# Tuning an antibody against a bacterial MbtH-like domain

The surface this antibody covers, on a bacterial MbtH-like domain-containing protein, is mostly loop, bordered by short stretches of strand and a helix bearing a tryptophan. The binder was an Fv, the paired variable domains of a heavy and a light chain.

Target: MASEDLQQDEVLFQVVVNHEEQYSIWPQHKLVPHGWSGVGTSGDKATCLEWIRKVWVDMRPLSVR

Starting Fv: VH: QVQLQQPGAELVKPGASVKLSCKASGYTFIKSPMHWVKQRPGRGLEWIGRIDPALDTAKYNEKFKSKATLTVDKPSSTAYMQLSSLTSEDSAVYYCARSVFSRYTTENYWGQGTTLTVSS VL: QAVVTQESALTTSPGETVTLTCRSSTGAMTLSSQLNWVQEKPDHLFTGLIGGTIDRMPGVPARFSGSLIGDKAALTITGAQTEDEAIYFCALQSGFTVVFGGGTKLTVL

Backbone model:
């Protein structure tokens, strides 16, 4: 049986953004790829995806907007 | 340009509550979490918590969970921190600060701080 | 919780290279440690310098760089200037929490 109070497999993600204001999720503890930066939001996968859905309402690259 | 505007000072009595404000401008408020930080002379900086306006969720330093409540008002782009049951240990400068990780929220920006004095 | 430790004070001279360090009690710093460096100047003026351990923030002079030295995160000022006299804090983000170091007072004589 599990003996800990921890939730199983709470994998933490961060939200990342590129210079075109396009968003993705990335594992919290992995180096962010070149061309991307964290936005300061982290949580489980569902939380990060919900953040993106609320913020990224115009999915066109910034350069064409 | 990005600005985080905080009142300069608050004077309150022990046992009371206070609600400190942080008015944001110059960026899209929901695109960046807001952090709150406590500074006492000679004691460095303590992270109180952060609130994510897009999610309306807050995370707290365990030390401050029963002391601080973080909220936002999205229409006014204003973050708030309420401090309850004030004691002299709560006298400090309190800052709001944006997250530092995104080139598109671009500036690592701190408010000028509110000096809270809890005095009988 | 983690304890983040910095030198309490360092002294340098204009033109010299100085390195400030930041160590966590919970383990070695890595490039994924999400450690920030911030500068405090008089009148509560805070400026972010380095994010993500190595990423210089926009507008920060090129003389500031972030790196890893052994198990520690480091802030290096290459060619220190008199206006660099300040208090420097590191901030470690671990999961949902942020822990500040005690701050290093840098004197430039």
């Amino acid at each position: 049986m599990a003996s800990e109070d921890l939730q199983q497999d709470e994998v933490l993600f961060q939200v990342v953004v590129n210079h075109e204001e396009q968003y993705s999720i990335w594992p919290q503890h992995k180096l962010v790829p070149h061309g991307w930066s964290g936005v300061g939001t982290s949580g489980d996968k569902a939380t990060c995806l919900e953040w993106i859905r609320k913020v990224w309402v115009d999915m066109r690259p910034l350069s064409v907007r | 340009q990005v600005q985080l505007q905080q009142p300069g000072a608050e004077l309150v009595k022990p046992g009371a509550s206070v609600k400190l404000s942080c008015k944001a401008s110059g960026y899209t408020f929901i695109k960046s979490p807001m952090h709150w930080v406590k500074q006492r002379p000679g004691r460095g900086l303590e992270w109180i918590g952060r609130i994510d306006p897009a999610l309306d969720t807050a995370k707290y330093n365990e030390k401050f969970k029963s002391k601080a409540t973080l909220t936002v008002d999205k229409p006014s782009s204003t973050a708030y921190m309420q401090l309850s049951s004030l004691t002299s240990e709560d006298s400090a400068v309190y800052y709001c600060a944006r997250s530092v990780f995104s080139r598109y929220t671009t500036e690592n920006y701190w408010g000028q701080g509110t000096t809270l004095t809890v005095s009988s | 919780q983690a304890v983040v430790t910095q030198e309490s004070a360092l002294t340098t001279s204009p033109g010299e290279t100085v390195t400030l360090t930041c160590r966590s009690s919970t383990g070695a710093m890595t490039l994924s440690s999400q450690l920030n460096w911030v500068q405090e100047k008089p009148d509560h003026l805070f400026t972010g310098l380095i994010g993500g351990t190595i990423d210089r923030m926009p507008g920060v002079p090129a003389r500031f760089s972030g790196s890893l030295i052994g198990d520690k995160a480091a802030l290096t000022i290459t060619g220190a200037q008199t206006e660099d006299e300040a208090i420097y804090f590191c901030a470690l983000q671990s999961g949902f929490t942020v822990v500040f170091g005690g701050g290093t007072k840098l004197t430039v004589l």

Residues are numbered sequentially along each chain, without an antibody numbering scheme. Every structure and binding change here is a computational prediction, not an observation. Each variant was made from, and compared with, the best design up to that point, called the parent.

## Heavy-chain Ala54 to Leu

For this binder, Ala54 to Leu was predicted to hinder binding severely. The alanine, in CDR-H2, had rested against Trp51 on the target's helix. With leucine the antibody could not be placed reliably, which suggests there was little room for a larger side chain.

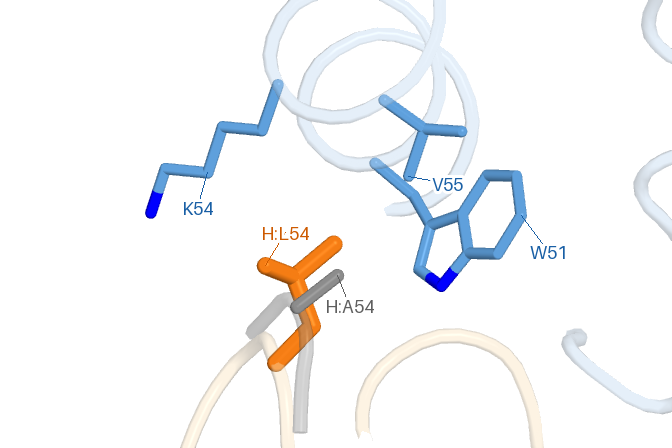
Heavy-chain Ala54 to Leu near target Trp51, Lys54 and Val55, with the old side chain gray, the new one orange and target residues blue. Each close-up shows one of several predicted models, with close polar atoms joined by dashes; some don't hold up in repeat predictions, and the text doesn't count them.

## Light-chain Gln34 to His

After Gln34 to His, the binder was predicted to bind tighter, and this variant became the parent. Both side chains hydrogen-bonded from CDR-L1 to the backbone of target Gln28, but histidine also lay against that residue. Its flat ring plausibly added contact surface without sacrificing the polar bond.

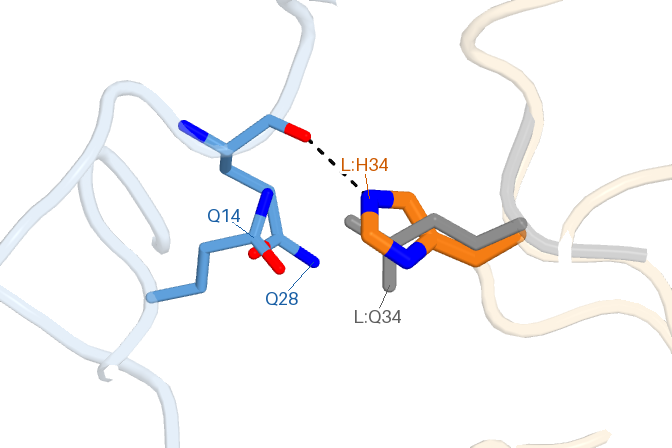
Light-chain Gln34 to His beside target Gln14 and Gln28.

## Light-chain Ser94 to Tyr

The predicted interface with Ser94 to Tyr was worse than the parent's. Neither residue made lasting contact with the target from this CDR-L3 position. Small shifts elsewhere did not clearly explain the loss.

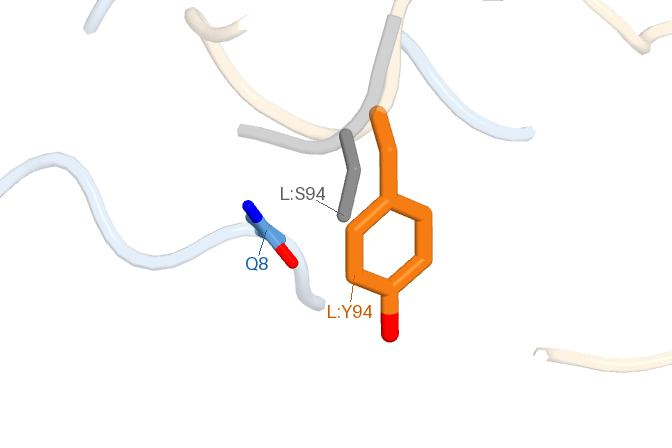
Light-chain Ser94 to Tyr, shown with target Gln8.

## Heavy-chain Ala54 to Asp

Ala54 to Asp was predicted to hinder binding badly, leaving no trustworthy binding arrangement. Aspartate and leucine differ in chemistry but are both larger than alanine, so crowding against target Trp51 was the simplest shared explanation.

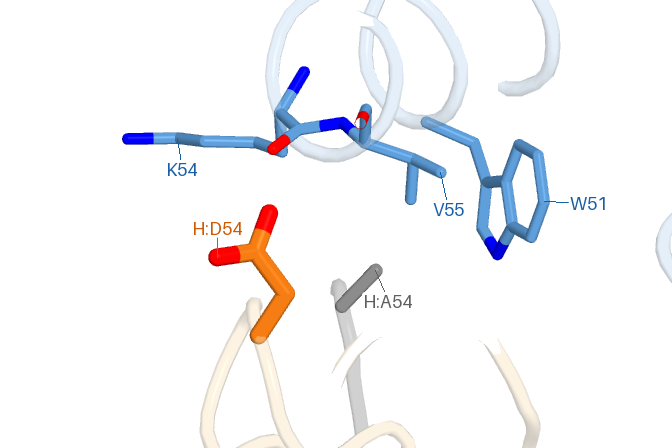
Heavy-chain Ala54 to Asp near target Trp51, Lys54 and Val55.

## Heavy-chain Lys31 to Ile and Arg103 to Ala

After Lys31 to Ile and Arg103 to Ala, the binder was expected to bind more loosely. Isoleucine kept the lysine's contact with target Val55 but could not form its salt bridge to Glu21. Position 103, in CDR-H3, only grazed the target either way. The missing charge pair was the likelier cause, though neither mutation was tested alone.

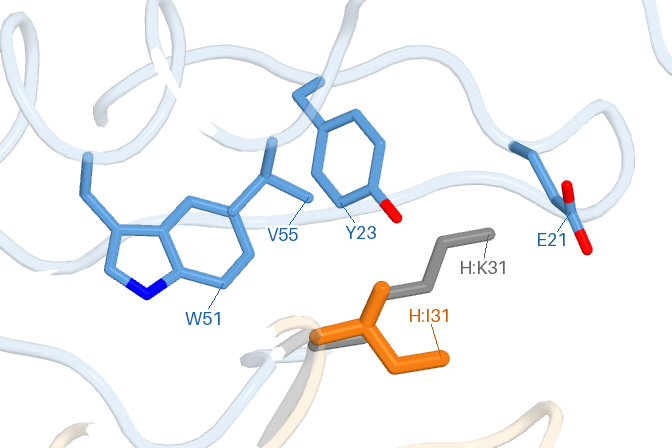
Heavy-chain Lys31 to Ile with target Glu21, Tyr23, Trp51 and Val55.

## Heavy-chain Ser99 to Leu and light-chain Gln93 to Lys

With Ser99 to Leu and Gln93 to Lys, the modelled interface was about as good as the parent's, and the parent was kept. Leucine gave up the serine's hydrogen bond to the backbone of target Val39. Lysine formed one to target Ser42, which the glutamine had only brushed. Gain and loss may have cancelled.

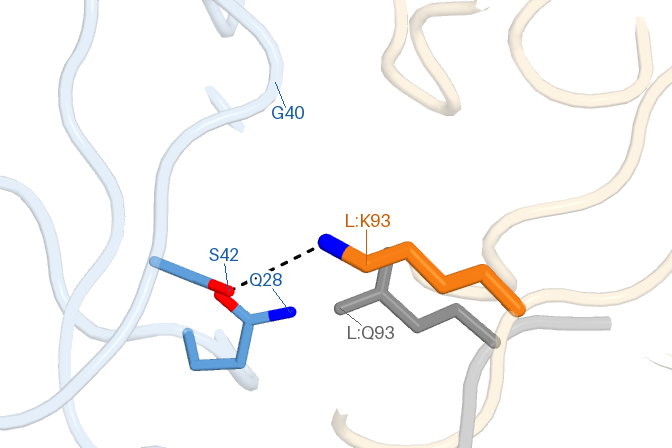
Light-chain Gln93 to Lys with target Gln28, Gly40 and Ser42.

## Light-chain His34 to Glu

His34 to Glu was expected to hinder binding. The hydrogen bond and close fit to target Gln28 dwindled to a glancing touch, and light-chain Ser32 lost its hold on target His29 and Lys30. Glutamine and histidine can both donate a hydrogen bond to a backbone carbonyl. Charged glutamate cannot, which may explain the difference.

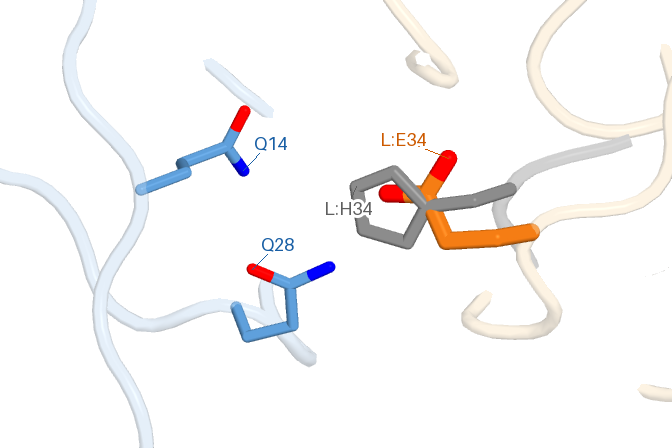
Light-chain His34 to Glu beside target Gln14 and Gln28.

## Heavy-chain Asp52 to Lys and Ala54 to Val

After Asp52 to Lys and Ala54 to Val, the binder was predicted to bind far more loosely, and its placement was uncertain. The aspartate had hydrogen-bonded to target Thr41 and Trp51, and lysine cannot accept such bonds. Valine also enlarged position 54, so either mutation could have been responsible.

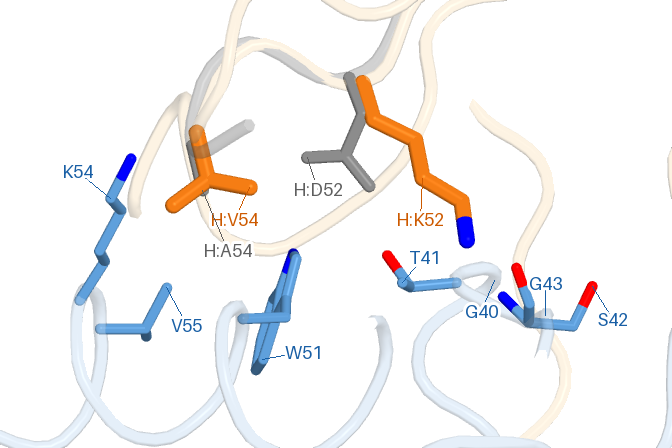
Heavy-chain Asp52 to Lys and Ala54 to Val, laid onto the earlier design's pose, with target Gly40 to Gly43, Trp51, Lys54 and Val55.

## Heavy-chain Lys31 to Trp and Glu107 to Tyr

The predicted interface with Lys31 to Trp and Glu107 to Tyr was far worse than the parent's, with no dependable docking position. Tryptophan, like isoleucine, removed the charge that had paired with target Glu21, and it added considerable bulk. Glu107 had made no persistent target contact, but replacing it could have disturbed CDR-H3.

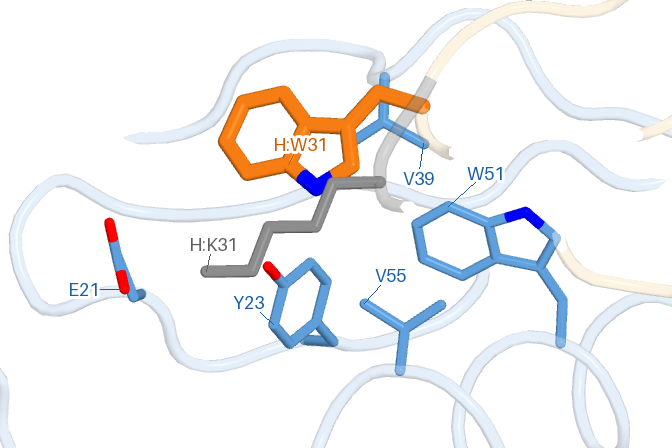
Heavy-chain Lys31 to Trp with target Glu21, Tyr23, Val39, Trp51 and Val55.

## Heavy-chain Ser99 to Glu

Ser99 to Glu was predicted to hinder binding greatly. The hydrogen bond to target Val39 vanished, and light-chain His34 and Phe96 lost contacts too. The leucine variant had shed the same bond without a net penalty, so an unpartnered negative charge at the base of CDR-H3 seemed the likelier problem.

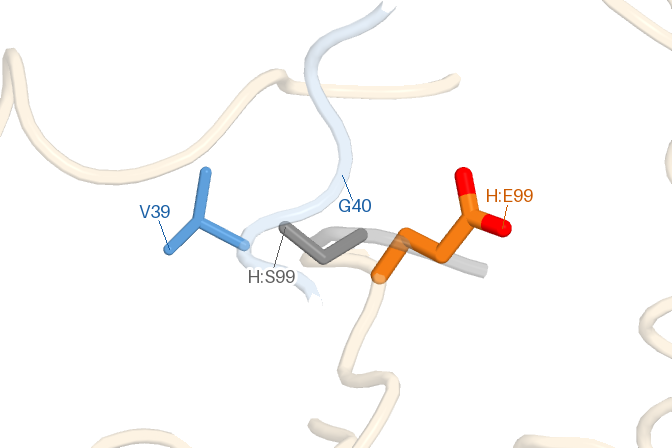
Heavy-chain Ser99 to Glu near target Val39 and Gly40.

## Light-chain Ser32 to Asp

After Ser32 to Asp, the binder's computed hold on the target was looser. Serine had hydrogen-bonded to the backbone of target His29 and touched Lys30. Aspartate merely skimmed this loop and formed no salt bridge with the lysine, suggesting that a small hydroxyl suited the spot better than a charge.

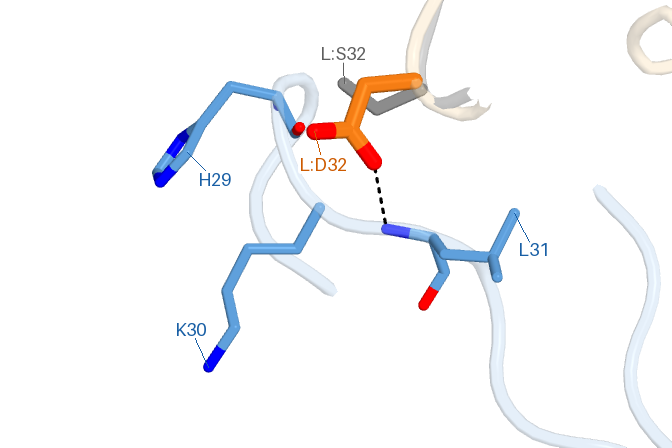
Light-chain Ser32 to Asp with target His29, Lys30 and Leu31.

## Heavy-chain Pro33 to Ala and Arg50 to Glu

With Pro33 to Ala and Arg50 to Glu, the computed interface fell below the parent's. The proline ring had sat against target Gly40, a contact alanine did not maintain. Position 50 was peripheral with either charge. The lost packing may have mattered, but the two effects could not be separated.

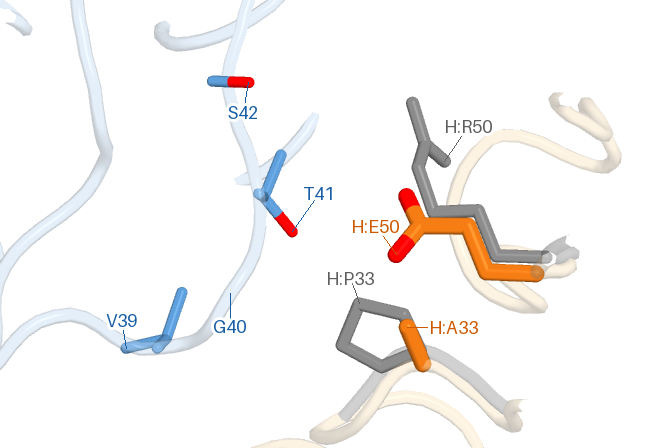
Heavy-chain Pro33 to Ala and Arg50 to Glu with target Val39, Gly40, Thr41 and Ser42.

## Heavy-chain Ser99 to Pro

Ser99 to Pro was predicted to help binding, and it joined light-chain His34 in the new parent. Like leucine and glutamate, proline lost the bond to target Val39 and made no stable contact of its own. Farther along CDR-H3, however, Tyr104 gained contacts with target Val32 and His34. Proline restricts the backbone, so it may have held the loop in a useful shape.

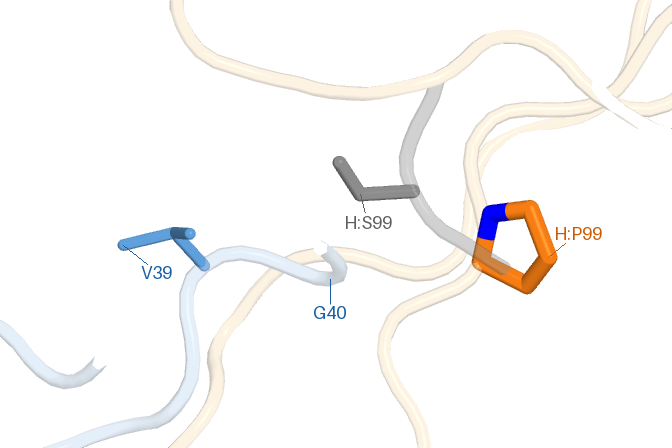
Heavy-chain Ser99 to Pro near target Val39 and Gly40.

## Heavy-chain Asp52 to Glu and light-chain Phe96 to Leu

After Asp52 to Glu and Phe96 to Leu, the binder was expected to bind tighter, and both mutations were carried forward. Glutamate kept the hydrogen bonds to target Thr41 and Trp51, while its longer side chain also pressed against Thr41. Leucine settled against target Leu12 and Ser42, whereas phenylalanine had no consistent contact in this parent. Heavy-chain Tyr104 also gained a backbone hydrogen bond to target Ser37. Either mutation, or both, could have supplied the benefit.

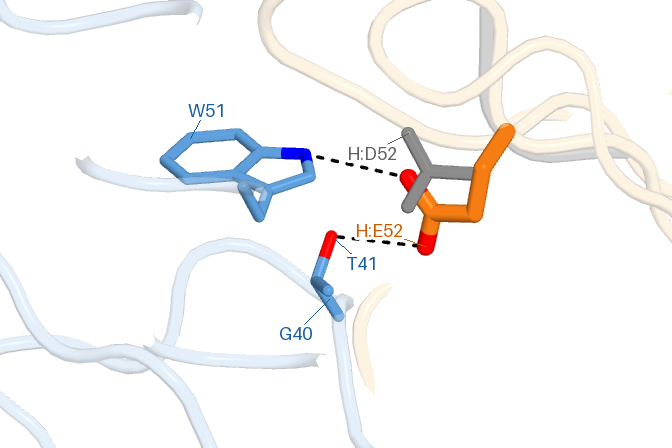
Heavy-chain Asp52 to Glu with target Gly40, Thr41 and Trp51.

## Heavy-chain Leu55 to Pro and Tyr104 to Arg

The predicted interface with Leu55 to Pro and Tyr104 to Arg was worse than the parent's. Proline still touched target Glu50 and Trp51 and added Lys54, but neighbouring heavy-chain Ala54 came away from Trp51. Arginine traded most of the tyrosine's packing along target Val32, His34, Trp36 and Ser37 for hydrogen bonds to that loop's backbone. The new bonds apparently did not make up for the combined losses.

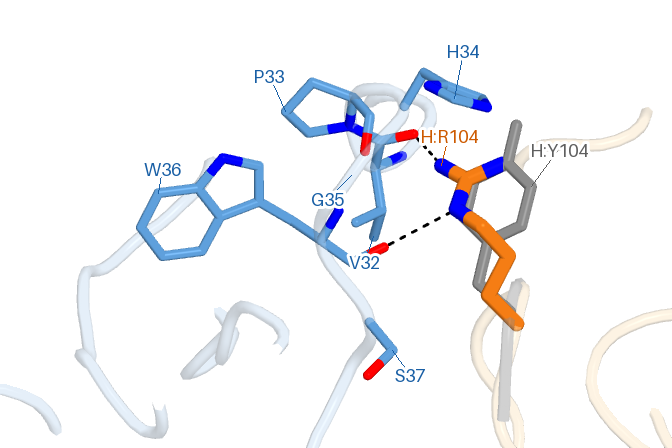
Heavy-chain Tyr104 to Arg along the target loop from Val32 to Ser37.

## Light-chain Gly95 to Tyr

Gly95 to Tyr was predicted to hinder binding sharply. The glycine's backbone had hydrogen-bonded to target Gln28. Tyrosine instead leaned on Leu12 and Ser42, and the whole antibody shifted. Heavy-chain Ala54 lost target Trp51, while Tyr104 lost Val32 and its bond to Ser37. The ring seemed to fit only by displacing established contacts.

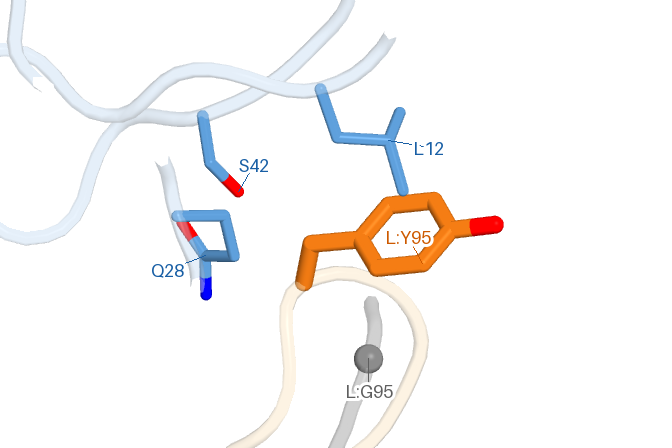
Light-chain Gly95 to Tyr with target Leu12, Gln28 and Ser42, the old binder laid onto the new pose.

## Light-chain Gly95 to Val

After Gly95 to Val, the binder was predicted to bind much more loosely. Valine touched target Leu12, Gln28 and Ser42, but the backbone bond and the same heavy-chain contacts disappeared. Even this modest side chain was costly, suggesting that the site needed glycine's small size or backbone freedom.

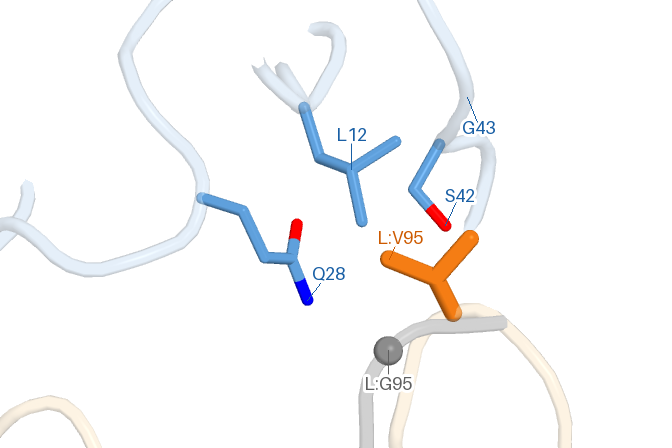
Light-chain Gly95 to Val with target Leu12, Gln28, Ser42 and Gly43.

## Heavy-chain Glu52 to Asp and Val100 to Ala

With Glu52 to Asp and Val100 to Ala, the modelled interface roughly matched the parent's, and the parent stayed. Aspartate retained the hydrogen bonds to target Thr41 and Trp51, while position 100 had no regular contact either way. The extra packing against Thr41 and hydrogen bonds elsewhere to target Ser37 and Ser42 were lost at little apparent cost. This hinted that light-chain Leu96 drove the earlier paired gain, although the change at position 100 clouded the comparison.

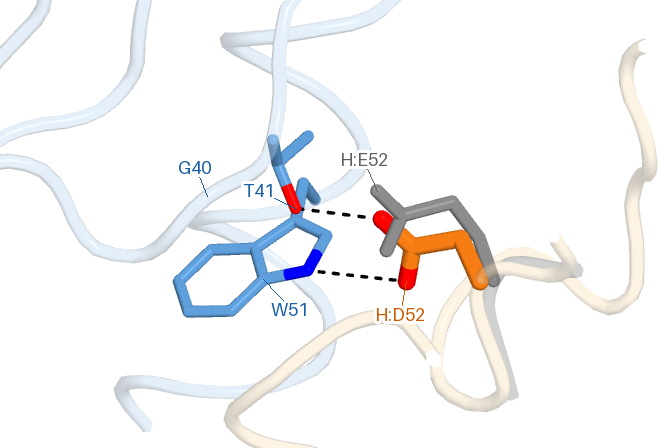
Heavy-chain Glu52 to Asp with target Gly40, Thr41 and Trp51.

## The final design

The best design combined heavy-chain Asp52 to Glu and Ser99 to Pro with light-chain Gln34 to His and Phe96 to Leu. It was predicted to bind far better than the starting Fv, through a confidently modelled interface.

Final Fv: VH: QVQLQQPGAELVKPGASVKLSCKASGYTFIKSPMHWVKQRPGRGLEWIGRIEPALDTAKYNEKFKSKATLTVDKPSSTAYMQLSSLTSEDSAVYYCARPVFSRYTTENYWGQGTTLTVSS VL: QAVVTQESALTTSPGETVTLTCRSSTGAMTLSSHLNWVQEKPDHLFTGLIGGTIDRMPGVPARFSGSLIGDKAALTITGAQTEDEAIYFCALQSGLTVVFGGGTKLTVL

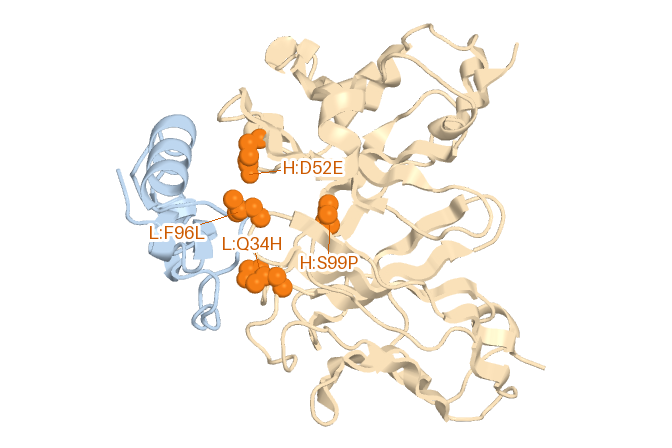
The final complex, with the target pale blue, the binder pale orange and side chains that differ from the start as orange spheres.

## What this target wants

Around the target's helix, the predictions favored an acidic residue of either length at heavy-chain 52, bonding to Thr41 and Trp51, and a small alanine at heavy-chain 54. Support for heavy-chain Lys31 pairing with target Glu21, Pro33 against Gly40 and Leu55 on the helix came only from paired mutations.

Along the target's loops, they favored proline at heavy-chain 99 and, less certainly, tyrosine at 104 for broad packing. The light chain did best with hydrogen-bond donors at Ser32 and His34, facing the backbone of target His29 and Gln28. Glycine suited light-chain 95, and leucine probably suited 96, against target Leu12 and Ser42.

The predictions argued against enlarging heavy-chain 54 or light-chain 95, putting tyrosine at light-chain 94, and placing negative charge at heavy-chain 99 or light-chain 32 and 34. They favored small refinements that kept the contacts of both chains in place.